Tuning an antibody Fv against a YCII-related domain-containing protein

The starting design is an antibody Fv that sits along a helical stretch of its target, a YCII-related domain-containing protein, and reaches across to a neighboring strand and loop.

Target: MFVISLTYKKPLADVELHLAAHIAYLDAYYAKGVFIASGRKVPRTGGVIFAKAESRAVLEAILQQDPFYIEDVVEFDVVEFVPTKAAPGLEQLIEVL

Starting design: VH: QVQLKESGPGLVAPSQSLSITCTVSGFSLTSHPVNWVRQPPGKGLEWLGMIDGLGYTAYNSALKSRLSISKDNSKSQVFLKMNSLHTDDTARYYCARSHSFILDYWGQGTTLTVSS VL: DIQMTQSPASLSASVGETVTITCRASGNIYNDLAWYQQKQGKSPQLLVYYADNLADGVPSRFSGSGSGTQYSLKINSLQPEDFGSYYCQHIDDYEYTFGGGTKLEIK

Numbering runs sequentially along each chain, and binder residues are labeled heavy or light. All structures here, and all judgments of whether a change strengthens, weakens or preserves binding, come from computation rather than measurement.

In CDR-H3, heavy Phe101 lies against target Leu12, Val15, Glu16, Leu19 and Arg44. Target Glu16 also hydrogen bonds with heavy Ser98 and the backbone of heavy Ser100 and Phe101. CDR-H2 rests farther along, at target Leu17 and Ala20. Light Asp32 and Asp93 pair with target Arg40, and Asp93 also reaches Arg44. Each variant is compared with the parent sequence, the best design up to that point.

1. Heavy Ser98→Asn/light Tyr30→Phe is predicted to bind worse. Heavy Asn98 still hydrogen bonds to target Glu16, and light Phe30 still rests on target Val42. Elsewhere, however, heavy Ser100 loses its bond to the target Ala13 backbone and heavy Leu54 leaves target Leu17. The bulkier asparagine may nudge CDR-H3, though the swaps cannot be separated.

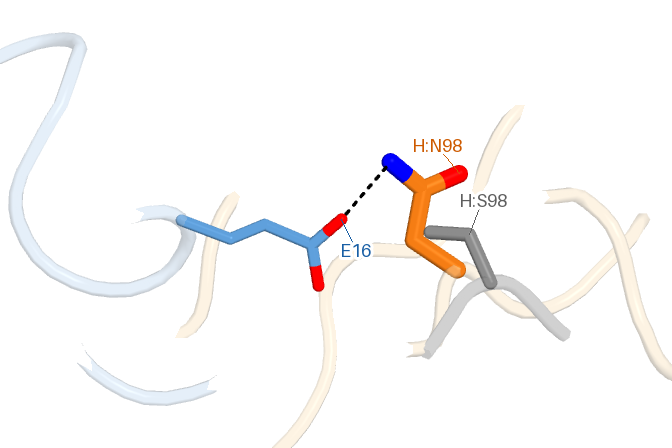
Heavy Ser98→Asn beside target Glu16, with the old side chain gray, the new one orange and target residues blue. Dashes in these pictures mark polar contacts in a single prediction; only those that persist from model to model count as bonds in the text.

2. With heavy Phe101→Val/light Tyr50→Trp, the modelled interface deteriorates sharply. Both original rings lean on target Leu12, and the variant cannot be placed reliably. Valine is probably too short to span the patch that heavy Phe101 covers, while tryptophan could crowd its edge.

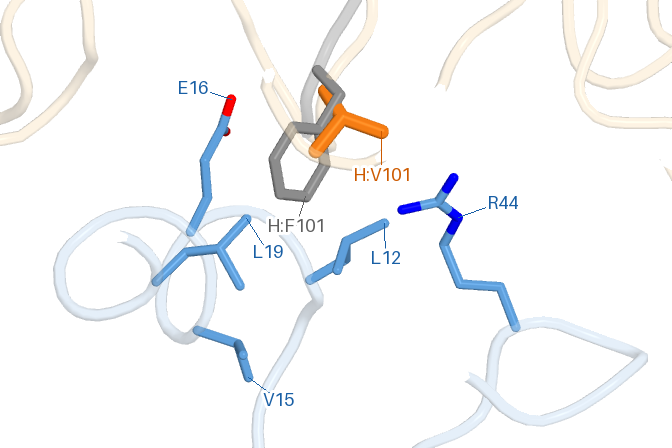
Heavy Phe101→Val with target Leu12, Val15, Glu16, Leu19 and Arg44.

3. Light Asp93→Glu leaves predicted binding about the same, and the parent sequence stays. The aspartate in CDR-L3 touches target Leu19 and forms salt bridges with Arg40 and Arg44, whereas the longer glutamate settles on no partner. The contacts do not explain this tolerance; perhaps negative charge near the arginines is enough.

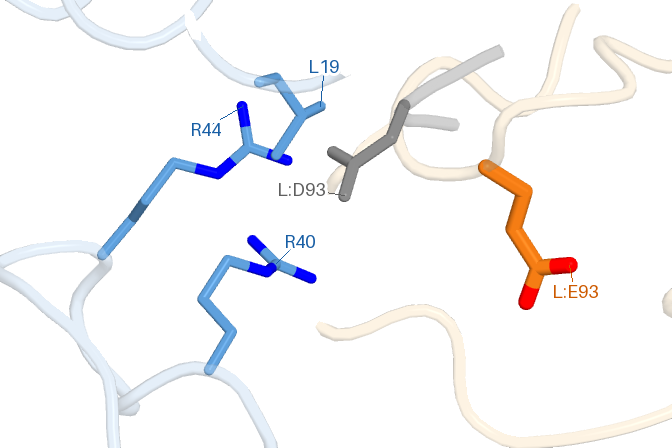
Light Asp93→Glu near target Leu19, Arg40 and Arg44.

4. Heavy Gly53→Glu/heavy Phe101→Leu is computed to be strongly unfavorable. No dependable binding mode emerges. Leucine keeps the hydrophobic character of heavy Phe101 but lacks its broad, flat face. Meanwhile glutamate puts bulk and charge where the CDR-H2 glycine only grazes target Leu17, so either swap could be responsible.

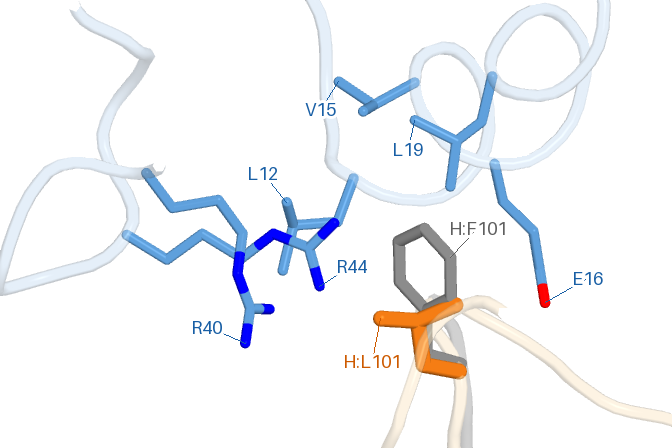
Heavy Phe101→Leu, overlaid on the parent's pose, with target Leu12, Val15, Glu16, Leu19, Arg40 and Arg44.

5. Heavy Pro33→Lys/heavy Phe101→Asn is predicted to impair binding severely. In the parent, both residues press against target Glu16. Lysine might in principle pair with that acid, but the complex is too uncertain to show it. A long, charged chain may not fit the proline's space in CDR-H1, and asparagine is a poor chemical match for the target's leucines and valine.

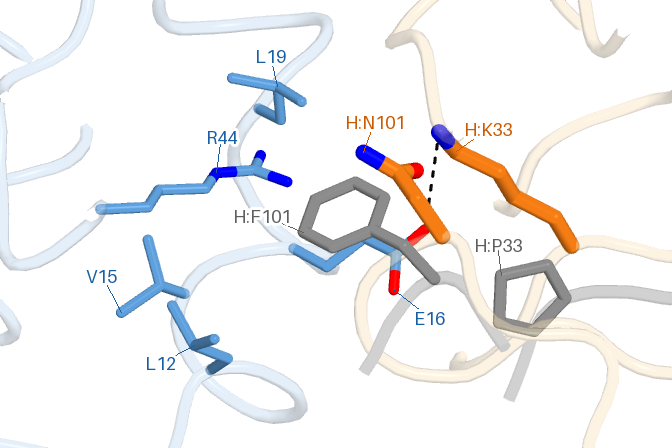
Heavy Phe101→Asn and Pro33→Lys with target Leu12, Val15, Glu16, Leu19 and Arg44.

6. Heavy Phe101→Val/light Tyr96→Glu is expected to hurt a great deal. Light Tyr96 only brushes target Glu16, but a glutamate there could bring like charges together, compounding the loss of the heavy-chain ring. The variant has no credible placement in which to check this.

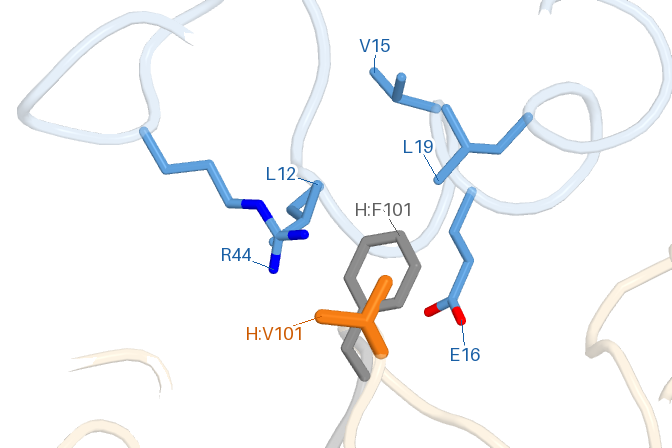
Heavy Phe101→Val among target Leu12, Val15, Glu16, Leu19 and Arg44.

7. For heavy Gly53→Thr/heavy Leu54→Ile, the prediction is worse binding. Heavy Thr53 packs against target Leu17 and hydrogen bonds to its backbone, heavy Ile54 moves from Leu17 to target Ala20 and Ala21, and light Asp92 gains a salt bridge with target Arg40. These gains do not account for the result. Adjacent beta-branched residues may strain the CDR-H2 turn.

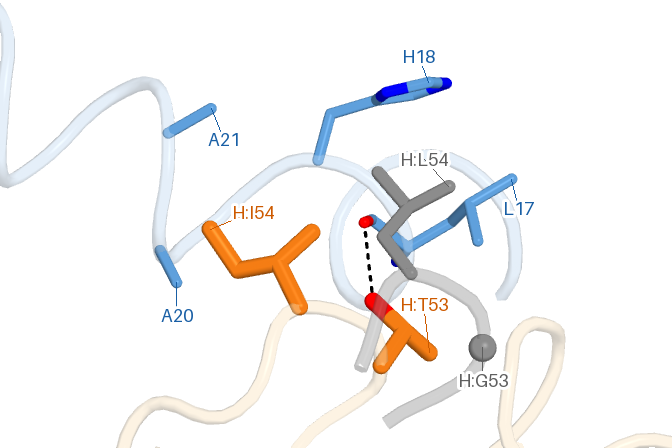
Heavy Leu54→Ile and Gly53→Thr beside target Leu17, His18, Ala20 and Ala21.

8. Heavy Tyr56→Arg/light Tyr96→Asn is predicted to bind far worse. Heavy Tyr56 normally covers target Ala20, which offers arginine no charge partner, and the light-chain swap removes a ring near target Glu16. With the docking now unresolved, their shares of the damage are unknown.

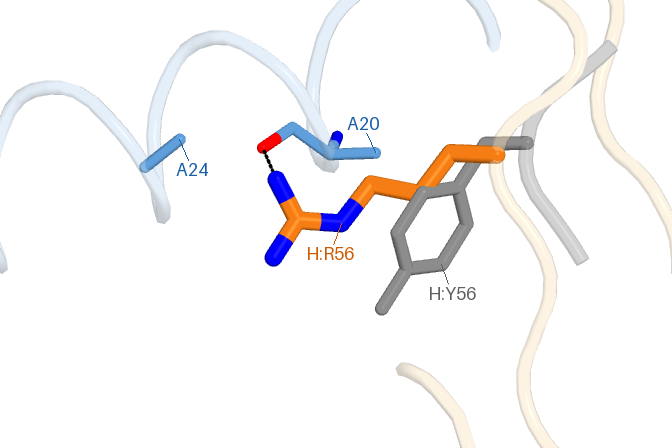
Heavy Tyr56→Arg near target Ala20 and Ala24.

9. Under heavy Ser98→Asn/heavy Phe101→Asn, the modelled interface deteriorates drastically. Both parent residues engage target Glu16, and the variant finds no clear position. Since heavy Asn98 is compatible with a defined complex in variant 1, suspicion falls mainly on replacing the hydrophobic ring with a small amide.

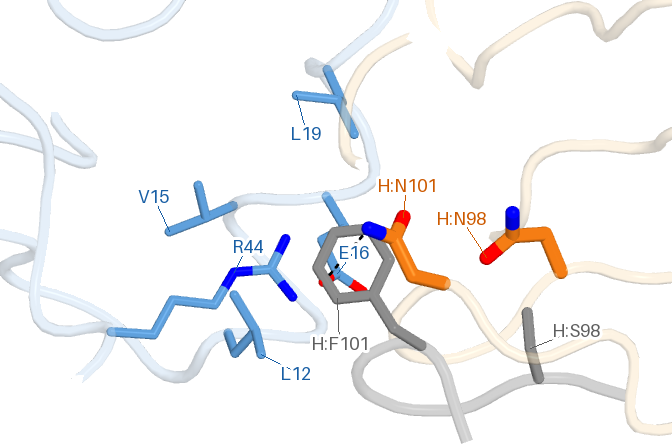
Heavy Phe101→Asn and Ser98→Asn with target Leu12, Val15, Glu16, Leu19 and Arg44.

10. Heavy Ala58→Met is predicted to improve binding, and it enters the parent sequence. Alanine makes no consistent contact, while methionine reaches from CDR-H2 to target Leu19 and Ala20. Heavy Pro33 and Asp52 now meet target Leu17, and Asp52 gains a hydrogen bond to the target Ala20 backbone. Heavy Leu54 gives up target Leu17, and light Asp93 leaves target Leu19. The flexible, nonpolar chain seems to fill unused space and help CDR-H2 settle against the helix.

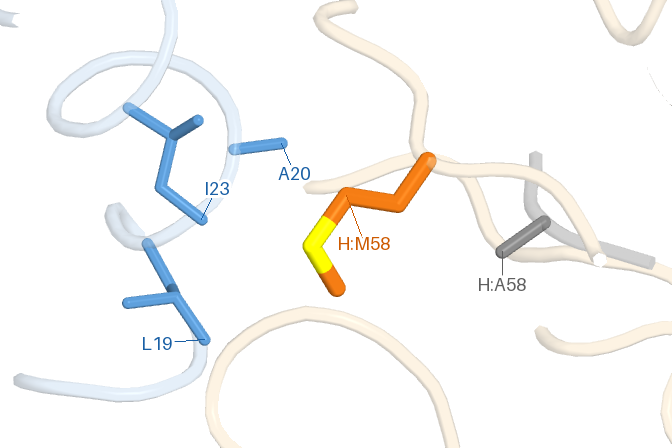
Heavy Ala58→Met beside target Leu19, Ala20 and Ile23.

11. Heavy Asp52→Leu is computed to be highly unfavorable. The aspartate lies against target Leu17 and Ala20 and hydrogen bonds to the backbone at Ala20 and Ala21. Leucine is similar in size but cannot make those bonds, and the Fv no longer docks convincingly. Despite its nonpolar neighbors, this position appears to need a polar anchor.

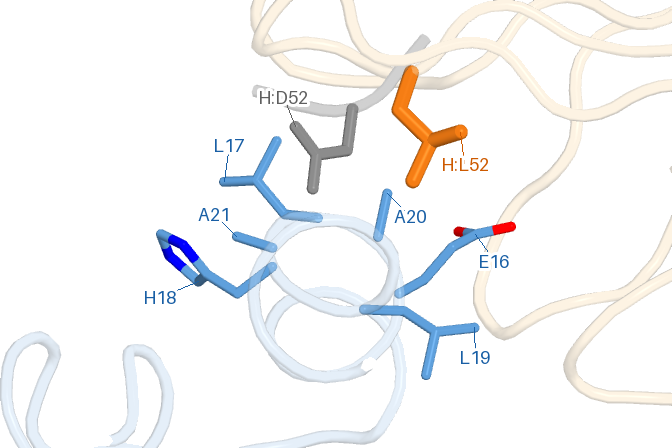
Heavy Asp52→Leu along the target stretch from Glu16 to Ala21.

12. With heavy Leu54→Gly, the design is predicted to bind worse. In the current parent, the leucine rests on target His18 and Ala21; glycine merely skims target Leu17. Heavy Asp52 also loses its hydrogen bonds to the target backbone, although light Asp93 regains target Leu19. The leucine probably steadies the loop as well as covering surface.

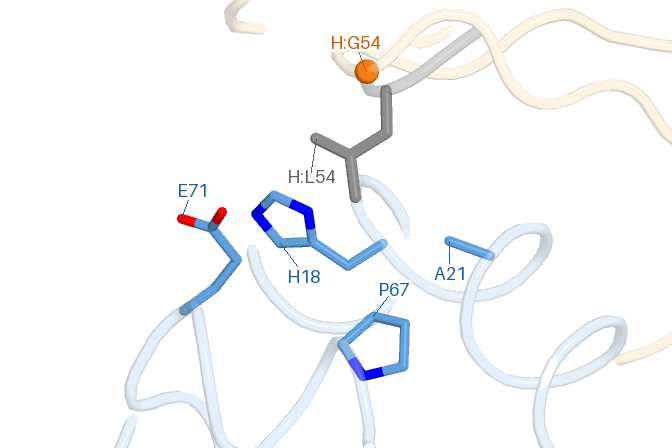
Heavy Leu54→Gly with target His18, Ala21, Pro67 and Glu71.

13. Heavy Tyr56→Gly is expected to hurt. The ring now spreads over target Ala20, Ala21 and Ala24, of which glycine scarcely reaches Ala20. Heavy Pro33 and Asp52 leave target Leu17, and Asp52 loses its bond to the target Ala20 backbone. Alanines present a shallow surface, so the binder likely has to supply the bulk.

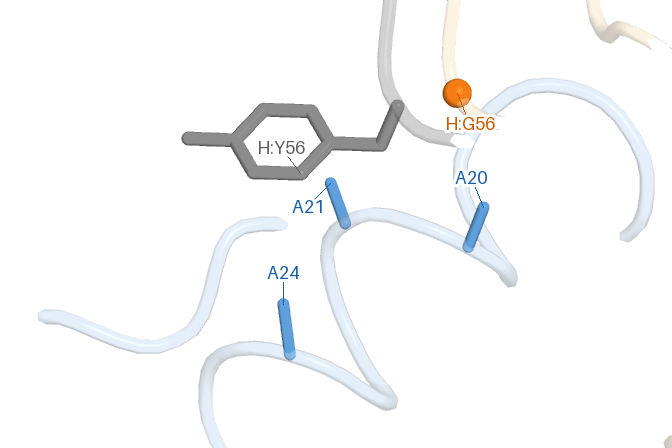
Heavy Tyr56→Gly opposite target Ala20, Ala21 and Ala24.

14. Heavy Tyr56→Val is also predicted to impair binding. Valine retains target Ala20 and Ala21 but falls short of Ala24, and heavy Pro33 and Asp52 suffer the same losses as with glycine. New packing, including heavy Met58 against target Ile23, does not compensate. Hydrophobicity without the ring's reach seems insufficient.

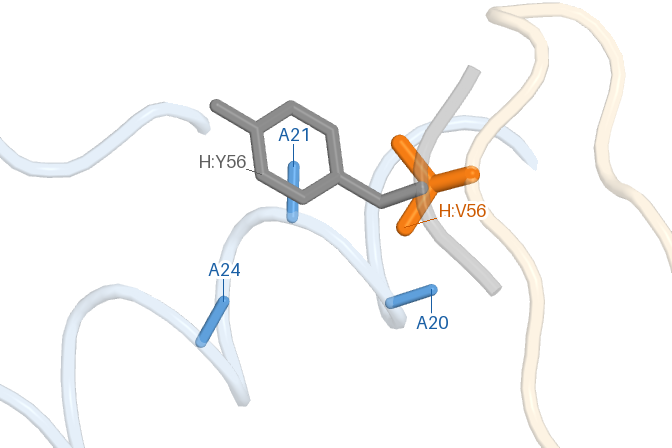
Heavy Tyr56→Val facing target Ala20, Ala21 and Ala24.

15. Heavy Pro33→Leu/light Asp93→Ser is computed to be unfavorable. Leucine keeps the proline's contacts with target Glu16 and Leu17, but heavy Asp52 slips off target Leu17 and Ala20. Serine forfeits the salt bridge to target Arg44, although the light Ile91 backbone picks up a hydrogen bond there. The cost could come from crowding beside heavy Asp52, from lost charge, or from both.

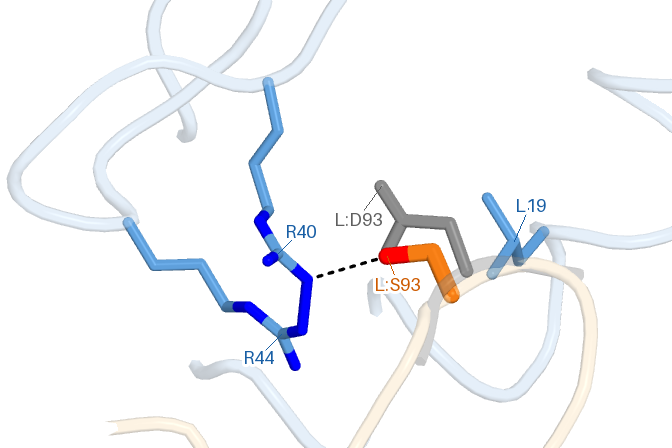
Light Asp93→Ser near target Leu19, Arg40 and Arg44.

16. After heavy Leu54→Met, the modelled interface deteriorates. Methionine holds target His18 but not Ala21. The hydrogen bonds from heavy Asp52 to the target Ala20 backbone and from heavy Gly53 to the target Leu17 backbone disappear, as does the contact between heavy His99 and target Ala13. Leucine's particular branched shape may seat this loop better than a straight chain does.

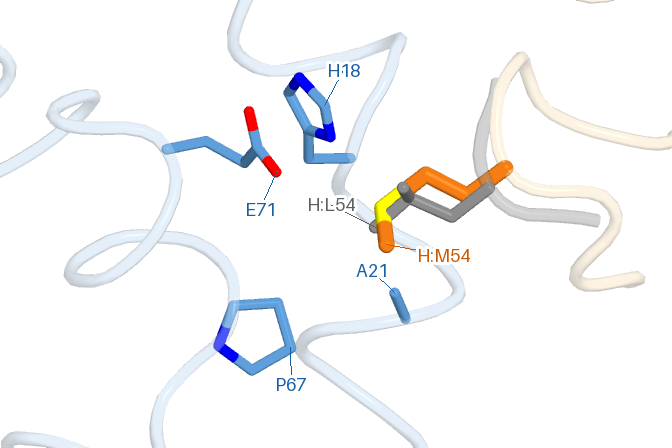
Heavy Leu54→Met with target His18, Ala21, Pro67 and Glu71.

17. Heavy Asp52→Leu/heavy His99→Asp is predicted to bind much worse. The swaps remove the CDR-H2 carboxylate that grips the target backbone and a CDR-H3 histidine that touches target Ala13, leaving no trustworthy arrangement. Heavy Leu52 alone does as much in variant 11, so this says little about heavy Asp99.

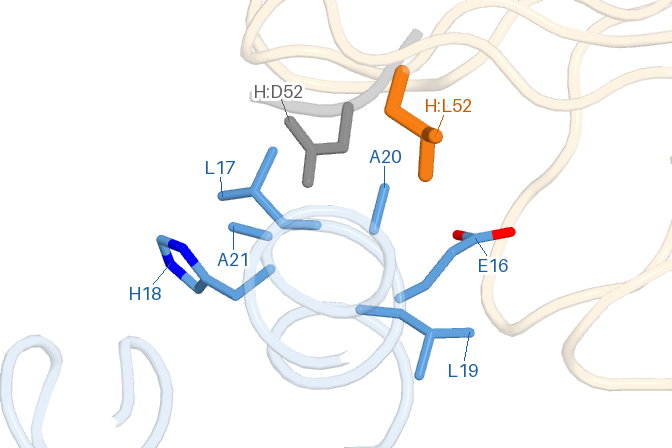
Heavy Asp52→Leu beside target residues Glu16 through Ala21.

18. Heavy His99→Asp/light Asn31→Asp is expected to help, and both swaps are carried forward. Heavy Asp99 only grazes target Ala13 and Glu16, where histidine packed against Ala13, and light residue 31 has no lasting contact before or after. Neither site explains the gain directly. Extra negative charge may complement the target's arginines at a distance, or the loops may sit better, but neither swap can be credited alone.

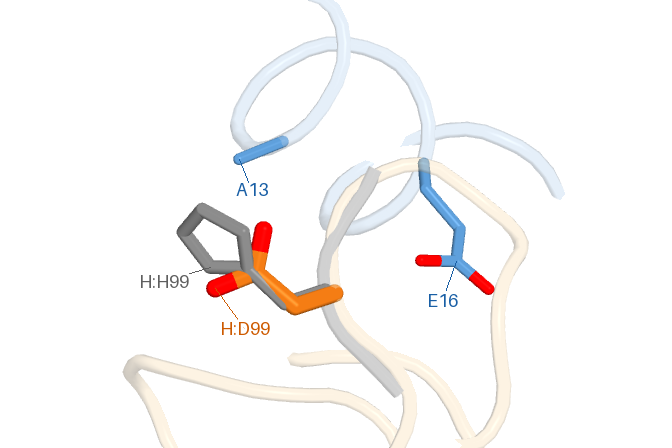
Heavy His99→Asp near target Ala13 and Glu16.

Variant 18 is the best design overall, carrying heavy Ala58→Met/heavy His99→Asp/light Asn31→Asp. It is predicted to bind far better than the start, although confidence in its modelled interface is only moderate.

Final design: VH: QVQLKESGPGLVAPSQSLSITCTVSGFSLTSHPVNWVRQPPGKGLEWLGMIDGLGYTMYNSALKSRLSISKDNSKSQVFLKMNSLHTDDTARYYCARSDSFILDYWGQGTTLTVSS VL: DIQMTQSPASLSASVGETVTITCRASGNIYDDLAWYQQKQGKSPQLLVYYADNLADGVPSRFSGSGSGTQYSLKINSLQPEDFGSYYCQHIDDYEYTFGGGTKLEIK

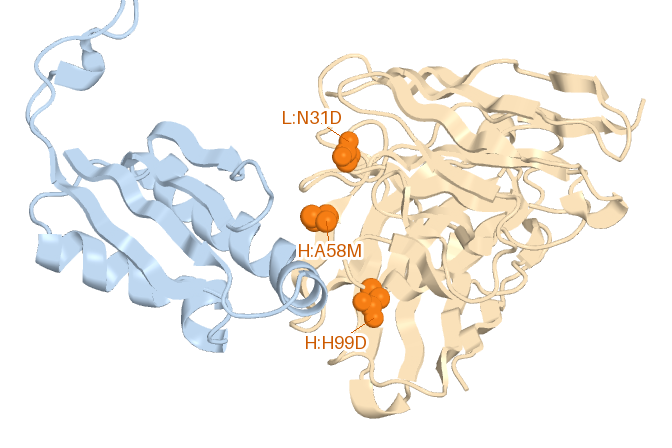
The final complex, with the target pale blue, the binder pale orange and side chains that differ from the start as orange spheres.

For this target, the predictions favor nonpolar cover along the helix, secured by precisely placed hydrogen bonds. In CDR-H2, that means aspartate at heavy 52 to bond with the target backbone at Ala20 and Ala21, leucine at heavy 54, a broad ring at heavy 56 over the target's alanines, and methionine at heavy 58 reaching target Leu19 and Ala20. Single swaps support each of these choices. Heavy Gly53 and Pro33 seem best left compact, though they change only in pairs.

The predictions also favor phenylalanine at heavy 101, against target Leu12, Val15 and Leu19. Every variant lacking it fares far worse in the models, although each carries a second swap. Target Glu16 takes hydrogen bonds from heavy Ser98, the CDR-H3 backbone and, in the final design, light Tyr96. Target Arg40 and Arg44 are met by acids at light 32 and 93, with glutamate tolerated at 93, and aspartates at heavy 99 and light 31 are favorable as a pair. The changes to avoid are shrinking the rings at heavy 56 and 101, putting a nonpolar residue at heavy 52, and reshaping CDR-H2 in ways that loosen its hold on the target backbone.